# Design review: a minibinder for a nuclear transport factor 2 family protein

The target is a nuclear transport factor 2 family protein from the Bacteroidota/Chlorobiota group, possibly a single domain of it.

Target sequence: MANPQWVLDLLKSVDDNDSDKFVSFLTDDCEFKFGNADAVKGNANVKAAVEGFFGSIKGLKHSNIETIISGDVVVTPGLVTYTRHNGTTLSVNFCNLFRMKGDKIQNYNIYIDISQLYA

The starting design is a helical minibinder of 71 residues: QSESERVLEEIIKVRKQIFETDDEKELLKLVKKYKRLSKKLRKLAKKYGGKVLNFLFSLFPKSVRKLIENQ

This is the structural model for those sequences.
């Protein structure tokens, strides 16, 4: 099945380091969970969190995206390749679980192991 | 833009500079500034400032985390 365009646009906004576009997909009081890190709540706080993450790497690229939808739940497994500031790369599998509220993401859960990213 | 939002933006800028610097003296100056700004944010934003700071702290290399803790 083809991926919904909004899923592709969301992930492209992350690949482009476009924090304003990224948070436009989220509700004002969205909760964002990245791996096992403390959850971040609120559109402005999430924007700052992702901007902080973008600054910690040289870049990233999503690939191999699949989308599974069941009611208000959207699941997107895929591959992400990070480029570190020293030019080396790390590719890891991830899975996003979104809980939707209308056409926006209310809960943004990222299941990912980045233990080797900053090692 | 609130004061807490402005402080958080400055924290993000300083954080990026920490990742980009190769100079040890510059790194120490940036870490001290990062700690001052982080303390200010915790006072201004309390619960939410702490959660964002905890998230950002988890995304530093161990060497930088130890340096921040020792300042």
């Amino acid at each position: 099945m083809a991926n919904p365009q909004w899923v592709l646009d969301l992930l492209k906004s992350v690949d482009d380091n476009d924090s304003d576009k990224f948070v436009s997909f989220l509700t004002d009081d969205c909760e964002f969970k990245f791996g096992n890190a403390d959850a971040v709540k609120g559109n402005a706080n999430v924007k700052a969190a992702v901007e902080g993450f973008f600054g910690s790497i040289k870049g990233l690229k999503h690939s191999n995206i699949e989308t599974i939808i069941s009611g208000d739940v959207v699941v997107t497994p895929g591959l992400v390749t990070y480029t570190r500031h020293n030019g080396t790369t790390l590719s890891v599998n991830f899975c996003n679980l979104f809980r939707m509220k209308g056409d926006k993401i209310q809960n943004y859960n990222i299941y990912i192991d980045i233990s080797q990213l900053y090692a | 833009q609130s004061e807490s939002e402005r402080v958080l933006e400055e924290i993000i800028k300083v954080r990026k500079q920490i990742f980009e610097t190769d100079d040890e003296k510059e790194l120490l100056k940036l870490v001290k500034k990062y700690k001052r700004l982080s303390k200010k944010l915790r006072k201004l934003a309390k619960k939410y400032g702490g959660k964002v700071l905890n998230f950002l702290f988890s995304l530093f290399p161990k060497s930088v985390r130890k340096l921040i803790e020792n300042q």

The target's site follows a helical stretch from Asn45 to Ser56, rich in alanine and glycine. Nearby lie the strand residues Phe32 and Phe34, a loop from Ala37 to Lys41, and further loop residues His85, Ile114 and Tyr118. The binder meets this surface mainly with helices 1 and 3. All structures and binding effects here are computed rather than measured, and may be mistaken.

## 1. Tyr48Glu + Lys51Asn + Leu59His + Lys62Pro

This variant scores far above the starting design and becomes the baseline. On helix 3, Asn51 hydrogen-bonds to the backbone of target Ala39, which lysine only grazes. His59 keeps leucine's contacts with target Phe53 and Tyr118 and adds Phe34, while position 48 stays peripheral. On helix 4, Pro62 rests against target Tyr118, where lysine has no lasting partner. The new hydrogen bond and packing plausibly both help, but their shares cannot be separated.

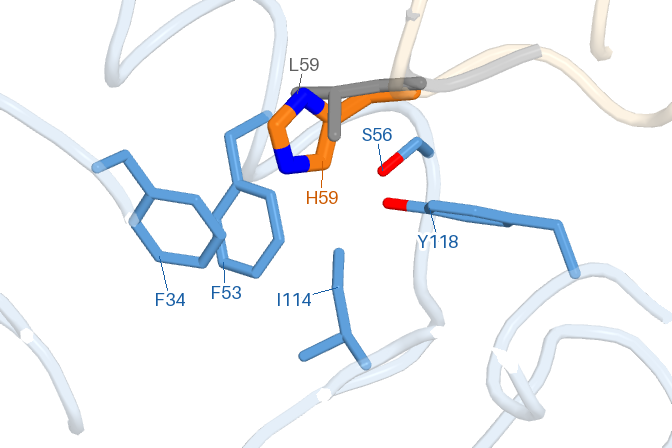
Leu59His beside target Phe34, Phe53 and Tyr118, with the old side chain gray, the new one orange and target residues blue. Here and below, any dashes link polar atoms that lie close in one sampled model; the description keeps to bonds found in a majority of the models.

## 2. Leu8Gly + Ile12Ala

The pair scores far below the baseline. Both original helix 1 residues lie against target Ala48, and Ile12 also meets target Glu51. The variant has no reliable predicted placement. Shrinking both side chains probably removes hydrophobic cover from the target helix, and glycine may also loosen the binder's own helix.

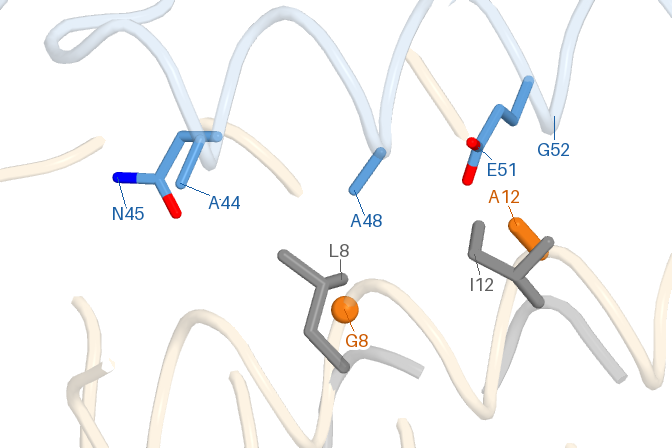
Leu8Gly + Ile12Ala near target Ala48, Glu51 and Gly52.

## 3. Ile12Met + Phe55Val + Leu56Lys + Pro62Glu

These mutations score far below the baseline, and the modelled arrangement is uncertain. In the baseline, Phe55 on helix 3 sits among target Phe32, Phe34, Val40, Ala49 and Phe53, while its neighbour Leu56 covers target Gly52. Valine probably underfills that hydrophobic pocket, and lysine brings a charge beside it. The other two mutations also replace contacting residues and may add to the loss.

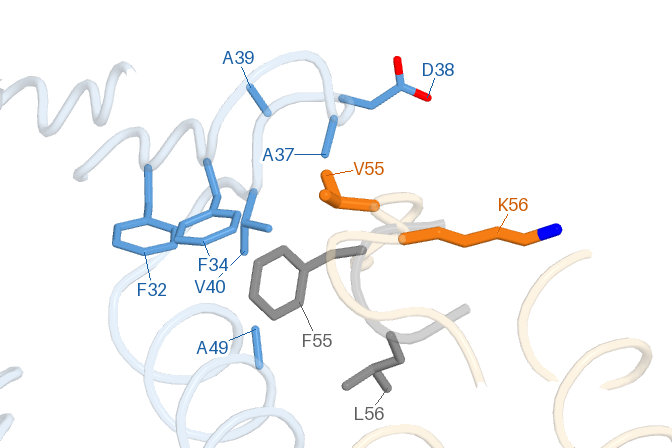
Phe55Val + Leu56Lys with target Phe32, Phe34, Val40 and Ala49.

## 4. Ile12Phe + Arg15His + Phe55Val + His59Gln

The result is a score far below the baseline. The binder gives up the rings at 55 and 59, both of which touch target Phe34 and Phe53, and the arginine that hydrogen-bonds to target Gly52. Lost aromatic packing is a reasonable suspect, though there is no dependable structure to confirm it.

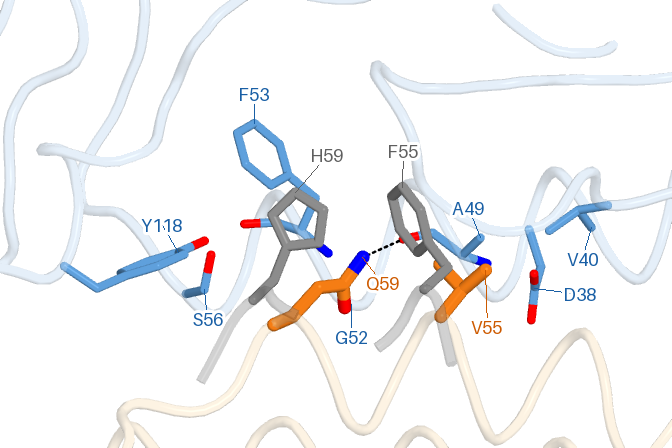
Phe55Val + His59Gln among target Val40, Ala49, Phe53 and Tyr118.

## 5. Glu48Asp + Phe55Tyr + Leu56Ile + His59Met

This helix 3 variant also scores far below the baseline and cannot be placed with confidence. The substitutions are mostly conservative, but Tyr55 would carry a hydroxyl into the nonpolar pocket that phenylalanine fills. Isoleucine, branched closer to the backbone, may also fit over target Gly52 less well than leucine.

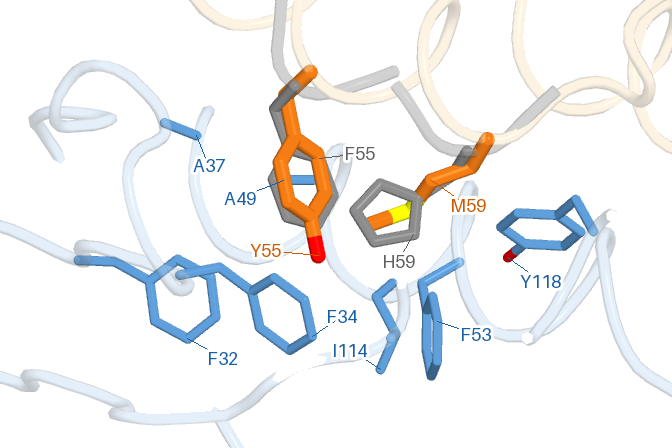
Phe55Tyr + His59Met near target Phe32, Phe34, Phe53 and Tyr118.

## 6. Leu8Ile + Ile12His + Phe19Ile + Leu56Glu

Together these score far below the baseline. The original residues form a hydrophobic strip facing target Ala48, Glu51, Gly52, Ser56 and His85. The new contacts are uncertain, but histidine and glutamate make the strip more polar, and burying a carboxylate against target Gly52 would likely be costly.

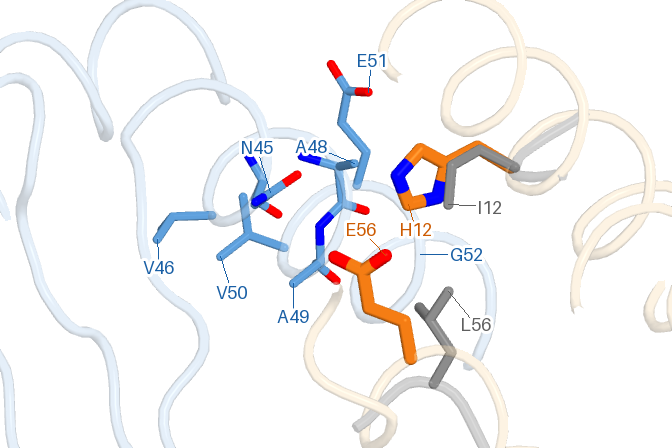
Ile12His + Leu56Glu laid onto the baseline's pose, near target Ala48, Glu51 and Gly52.

## 7. Glu5Ala + Phe55Val

The double mutation scores far below the baseline. Val55 retains target Val40 but no longer reaches Phe32, Phe34, Ala49 or Phe53. On helix 1, Ala5 loses glutamate's contact with target Ala44. The emptied aromatic pocket seems the likelier cause, although neither mutation is tested alone.

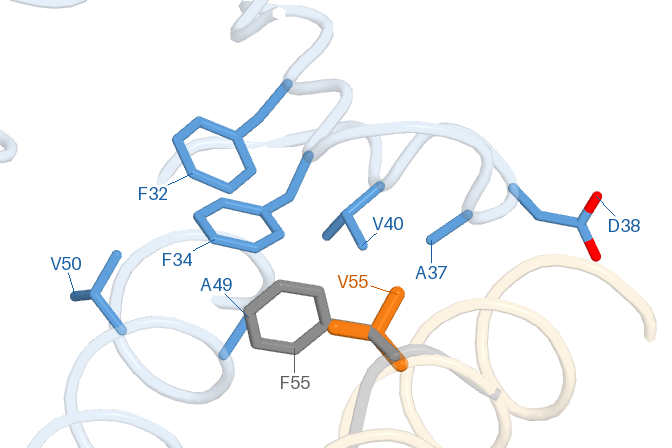
Phe55Val with target Phe32, Phe34, Val40 and Ala49.

## 8. Ile12Gln + Glu48Ile + Phe60Glu + Pro61Ser

This set scores far below the baseline, with no trustworthy model of the complex. Of the replaced residues, only Ile12 makes firm contact, with target Ala48 and Glu51, and polar glutamine may cover them poorly. The binder's loop residues Phe60 and Pro61 merely brush target Tyr118, so their mutations could act through the loop's shape.

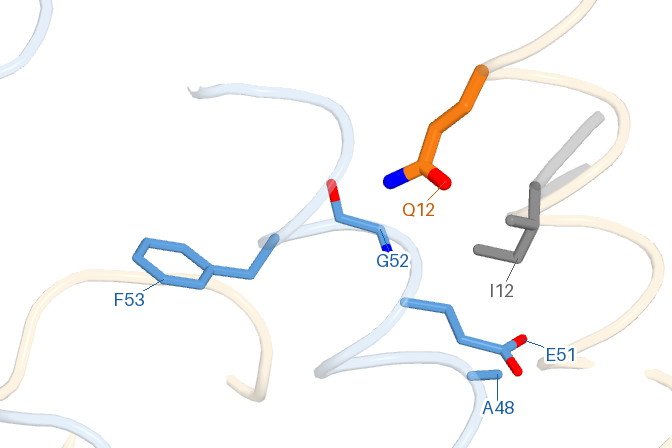
Ile12Gln overlaid on the baseline's pose, beside target Ala48, Glu51 and Gly52.

## 9. Glu5Trp + Pro61Phe

With these two mutations, the design scores far below the baseline. Large rings replace Glu5, which meets target Ala44, and Pro61, which skims target Tyr118. Crowding or a less rigid binder loop could be responsible, but the placement is too uncertain to tell.

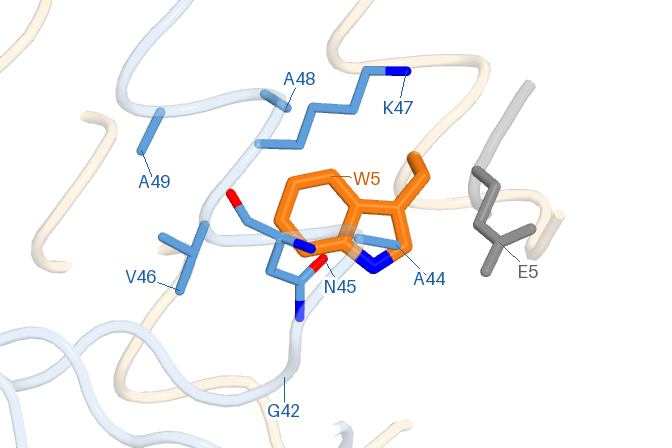
Glu5Trp laid onto the baseline's pose, near target Ala44, Asn45 and Ala48.

## 10. Phe19Trp + Glu48Ala + Asn51Ser + Leu56Ile

Here too the variant scores far below the baseline, and its position on the target is unresolved. Serine may be too short to reproduce Asn51's bond to target Ala39. Tryptophan may crowd the space that Phe19 occupies by target Ser56 and His85, and isoleucine again alters the shape facing target Gly52.

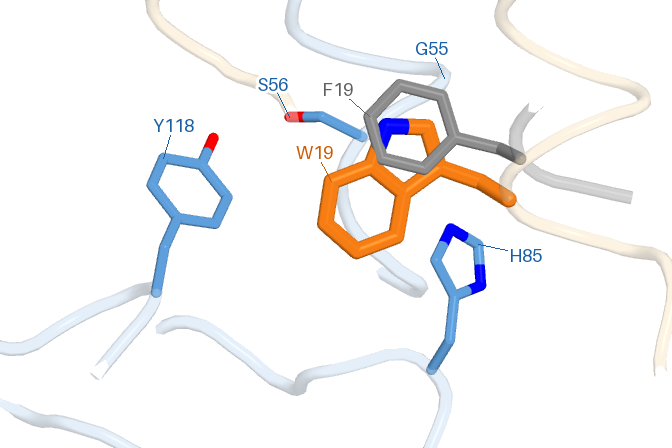
Phe19Trp beside target Gly55, Ser56, His85 and Tyr118.

## 11. Arg15His + Leu41Tyr

The pair scores above the baseline, and both mutations are carried forward. On helix 1, His15 only brushes target Gly52 and Ser56, giving up arginine's packing and backbone hydrogen bond at Gly52. Tyr41 on helix 2 just reaches target Asn45, where leucine has no steady contact, and binder Phe55 loses target Val40. These contacts do not explain the gain, but they suggest that the arginine's bond is dispensable.

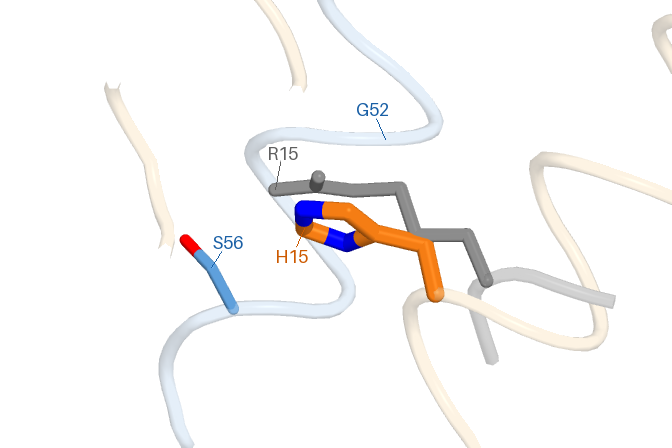
Arg15His next to target Gly52 and Ser56.

## 12. Leu56Ala + Ser58Asn + His59Ser + Phe60Met

This variant scores far below the new baseline. Ala56 loses leucine's hold on target Gly52. Ser59 still touches target Tyr118 but lacks the hydrogen bond histidine makes to it in this baseline, and loses target Phe34 and Phe53. Positions 58 and 60 remain marginal. Binder His15 gains contacts with target Gly52 and Ser56, apparently too little to offset the smaller side chains on helix 3.

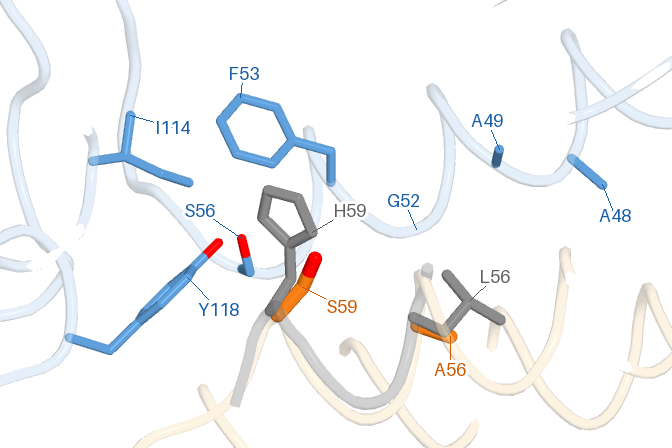
Leu56Ala + His59Ser near target Gly52, Phe53 and Tyr118.

## 13. His15Arg + Asn51Lys + His59Leu + Phe60Glu

The combination scores far below the baseline. Arg15 recovers its bond to target Gly52, but Lys51 loses the bond to target Ala39. Leu59 keeps target Phe53 and Tyr118 without histidine's hydrogen bond or Phe34 contact, and Glu60 drifts out of contact. Elsewhere, binder Leu53 gains packing while Leu8 and Val52 lose it. The interface appears to shift, perhaps because of the lost asparagine or the new charge in the loop.

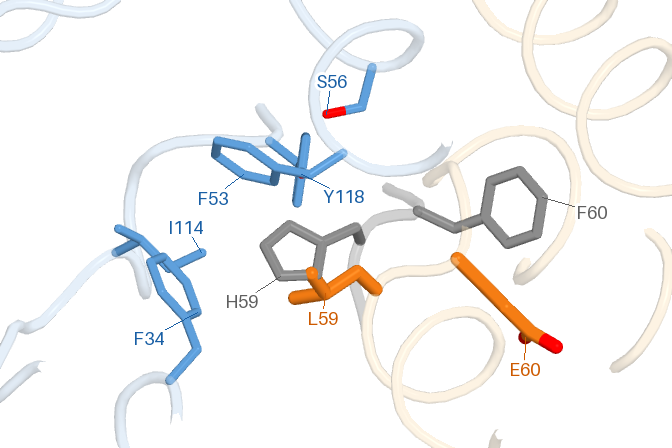
His59Leu + Phe60Glu with target Phe34, Phe53 and Tyr118.

## 14. Leu56Thr + Ser58Gly + His59Phe + Pro61Arg

These four score far below the baseline and yield no credible placement. Threonine offers less nonpolar surface to target Gly52, phenylalanine cannot make histidine's hydrogen bond to target Tyr118, and arginine replaces a proline now resting on that tyrosine. Threonine and glycine may also destabilize helix 3.

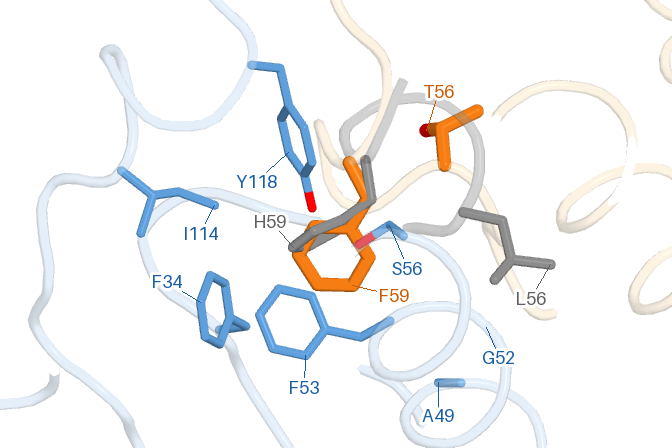
Leu56Thr + His59Phe near target Phe34, Gly52, Phe53 and Tyr118.

## 15. Phe19Lys + Phe55Arg

This pair scores far below the baseline. Before mutation, Phe19 meets target Ser56, His85 and Tyr118, and Phe55 meets target Phe32, Phe34, Ala49 and Phe53. New contacts cannot be assigned reliably, but both rings become charged chains, and arginine seems especially ill suited to the hydrophobic pocket.

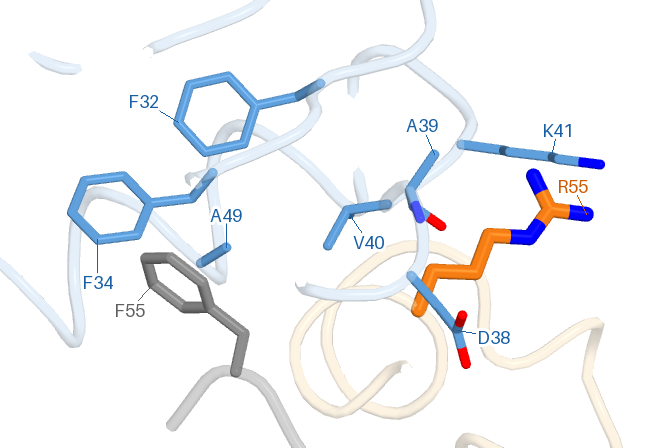
Phe55Arg overlaid on the baseline's pose, among target Phe32, Phe34, Val40 and Ala49.

## 16. Lys16Arg + Phe19Met + Leu56Asn + His59Tyr

The variant scores far below the baseline, with its orientation left in doubt. All four original residues contact the target, including Lys16 at target Gly55. Asparagine puts a polar amide where leucine covers target Gly52, and tyrosine may be too large for histidine's place by target Phe53 and Tyr118.

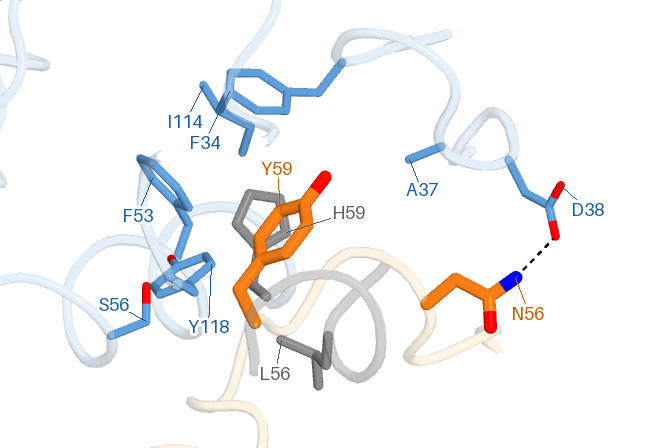
Leu56Asn + His59Tyr beside target Phe34, Phe53 and Tyr118.

## 17. Phe19His + Glu48Gln + His59Leu + Phe60Leu

This set scores above the baseline and is kept. Gln48 now lies against target Lys41, which glutamate scarcely reaches. His19 retains target Ser56 and Tyr118 but loses His85, and Leu60 stays marginal. Leu59 keeps target Phe53 and Tyr118 while giving up the hydrogen bond and Phe34, and binder Phe55 loses target Phe32 and Phe53. With so much packing lost, the contacts do not readily explain the gain. His59Leu also appears in variant 13, which suggests that its companions there account for much of that drop.

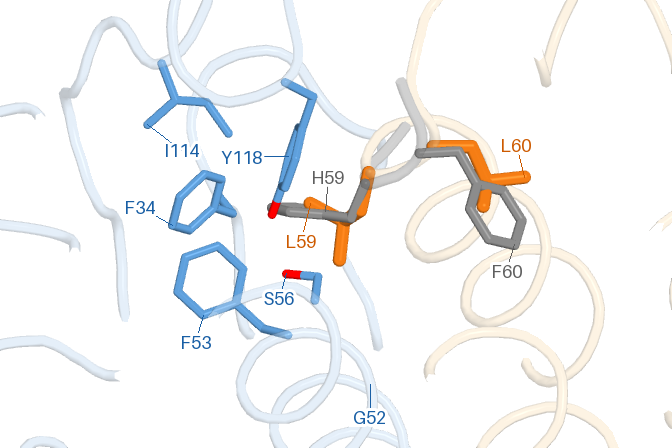
His59Leu + Phe60Leu near target Phe34, Phe53 and Tyr118.

## The resulting design

Variant 17 is the best overall, scoring far above the start with a confidently predicted interface. It carries Arg15His + Phe19His + Leu41Tyr + Tyr48Gln + Lys51Asn + Phe60Leu + Lys62Pro, with position 59 back at leucine.

Final sequence: QSESERVLEEIIKVHKQIHETDDEKELLKLVKKYKRLSKKYRKLAKKQGGNVLNFLFSLLPPSVRKLIENQ

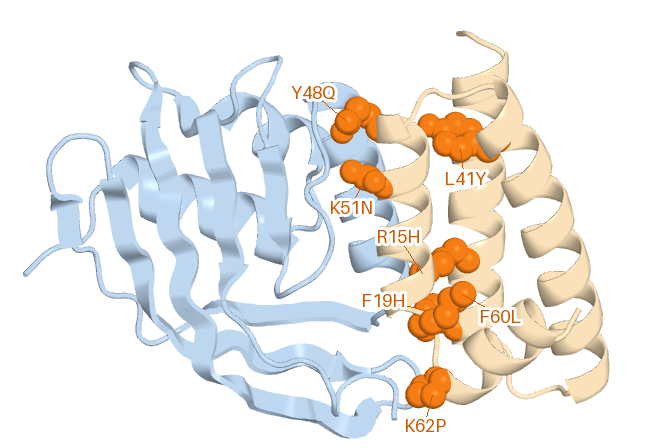
The whole final complex, with the target pale blue, the binder pale orange and side chains that differ from the start as orange spheres.

## What this target wants from a binder

The predictions favor a hydrophobic face laid over the target helix's alanines and glycines and into the adjoining aromatic pocket. On binder helix 3, that means Phe55 against target Phe34 and Ala49, and Leu56 over target Gly52. On helix 1, it means Leu8 and Ile12 at target Ala48. Every variant that alters any of these scores far below its baseline, though mutations always come in groups, so individual preferences are inferred.

Around this core, the predictions favor Asn51 bonding to the backbone of target Ala39, and leucine or histidine at 59 against target Phe53 and Tyr118. Phenylalanine or histidine at 19 suits target Ser56 and Tyr118, and Gln48 fits beside target Lys41. Binder His15, Tyr41, Leu60 and Pro62 accompany improvements without an established role of their own.

The predictions argue against shrinking the core side chains or making them polar or charged. Even near matches, such as tyrosine at 55 or isoleucine at 56, occur only in variants that score far lower, as do glutamate at 60 and every tested replacement of binder Pro61.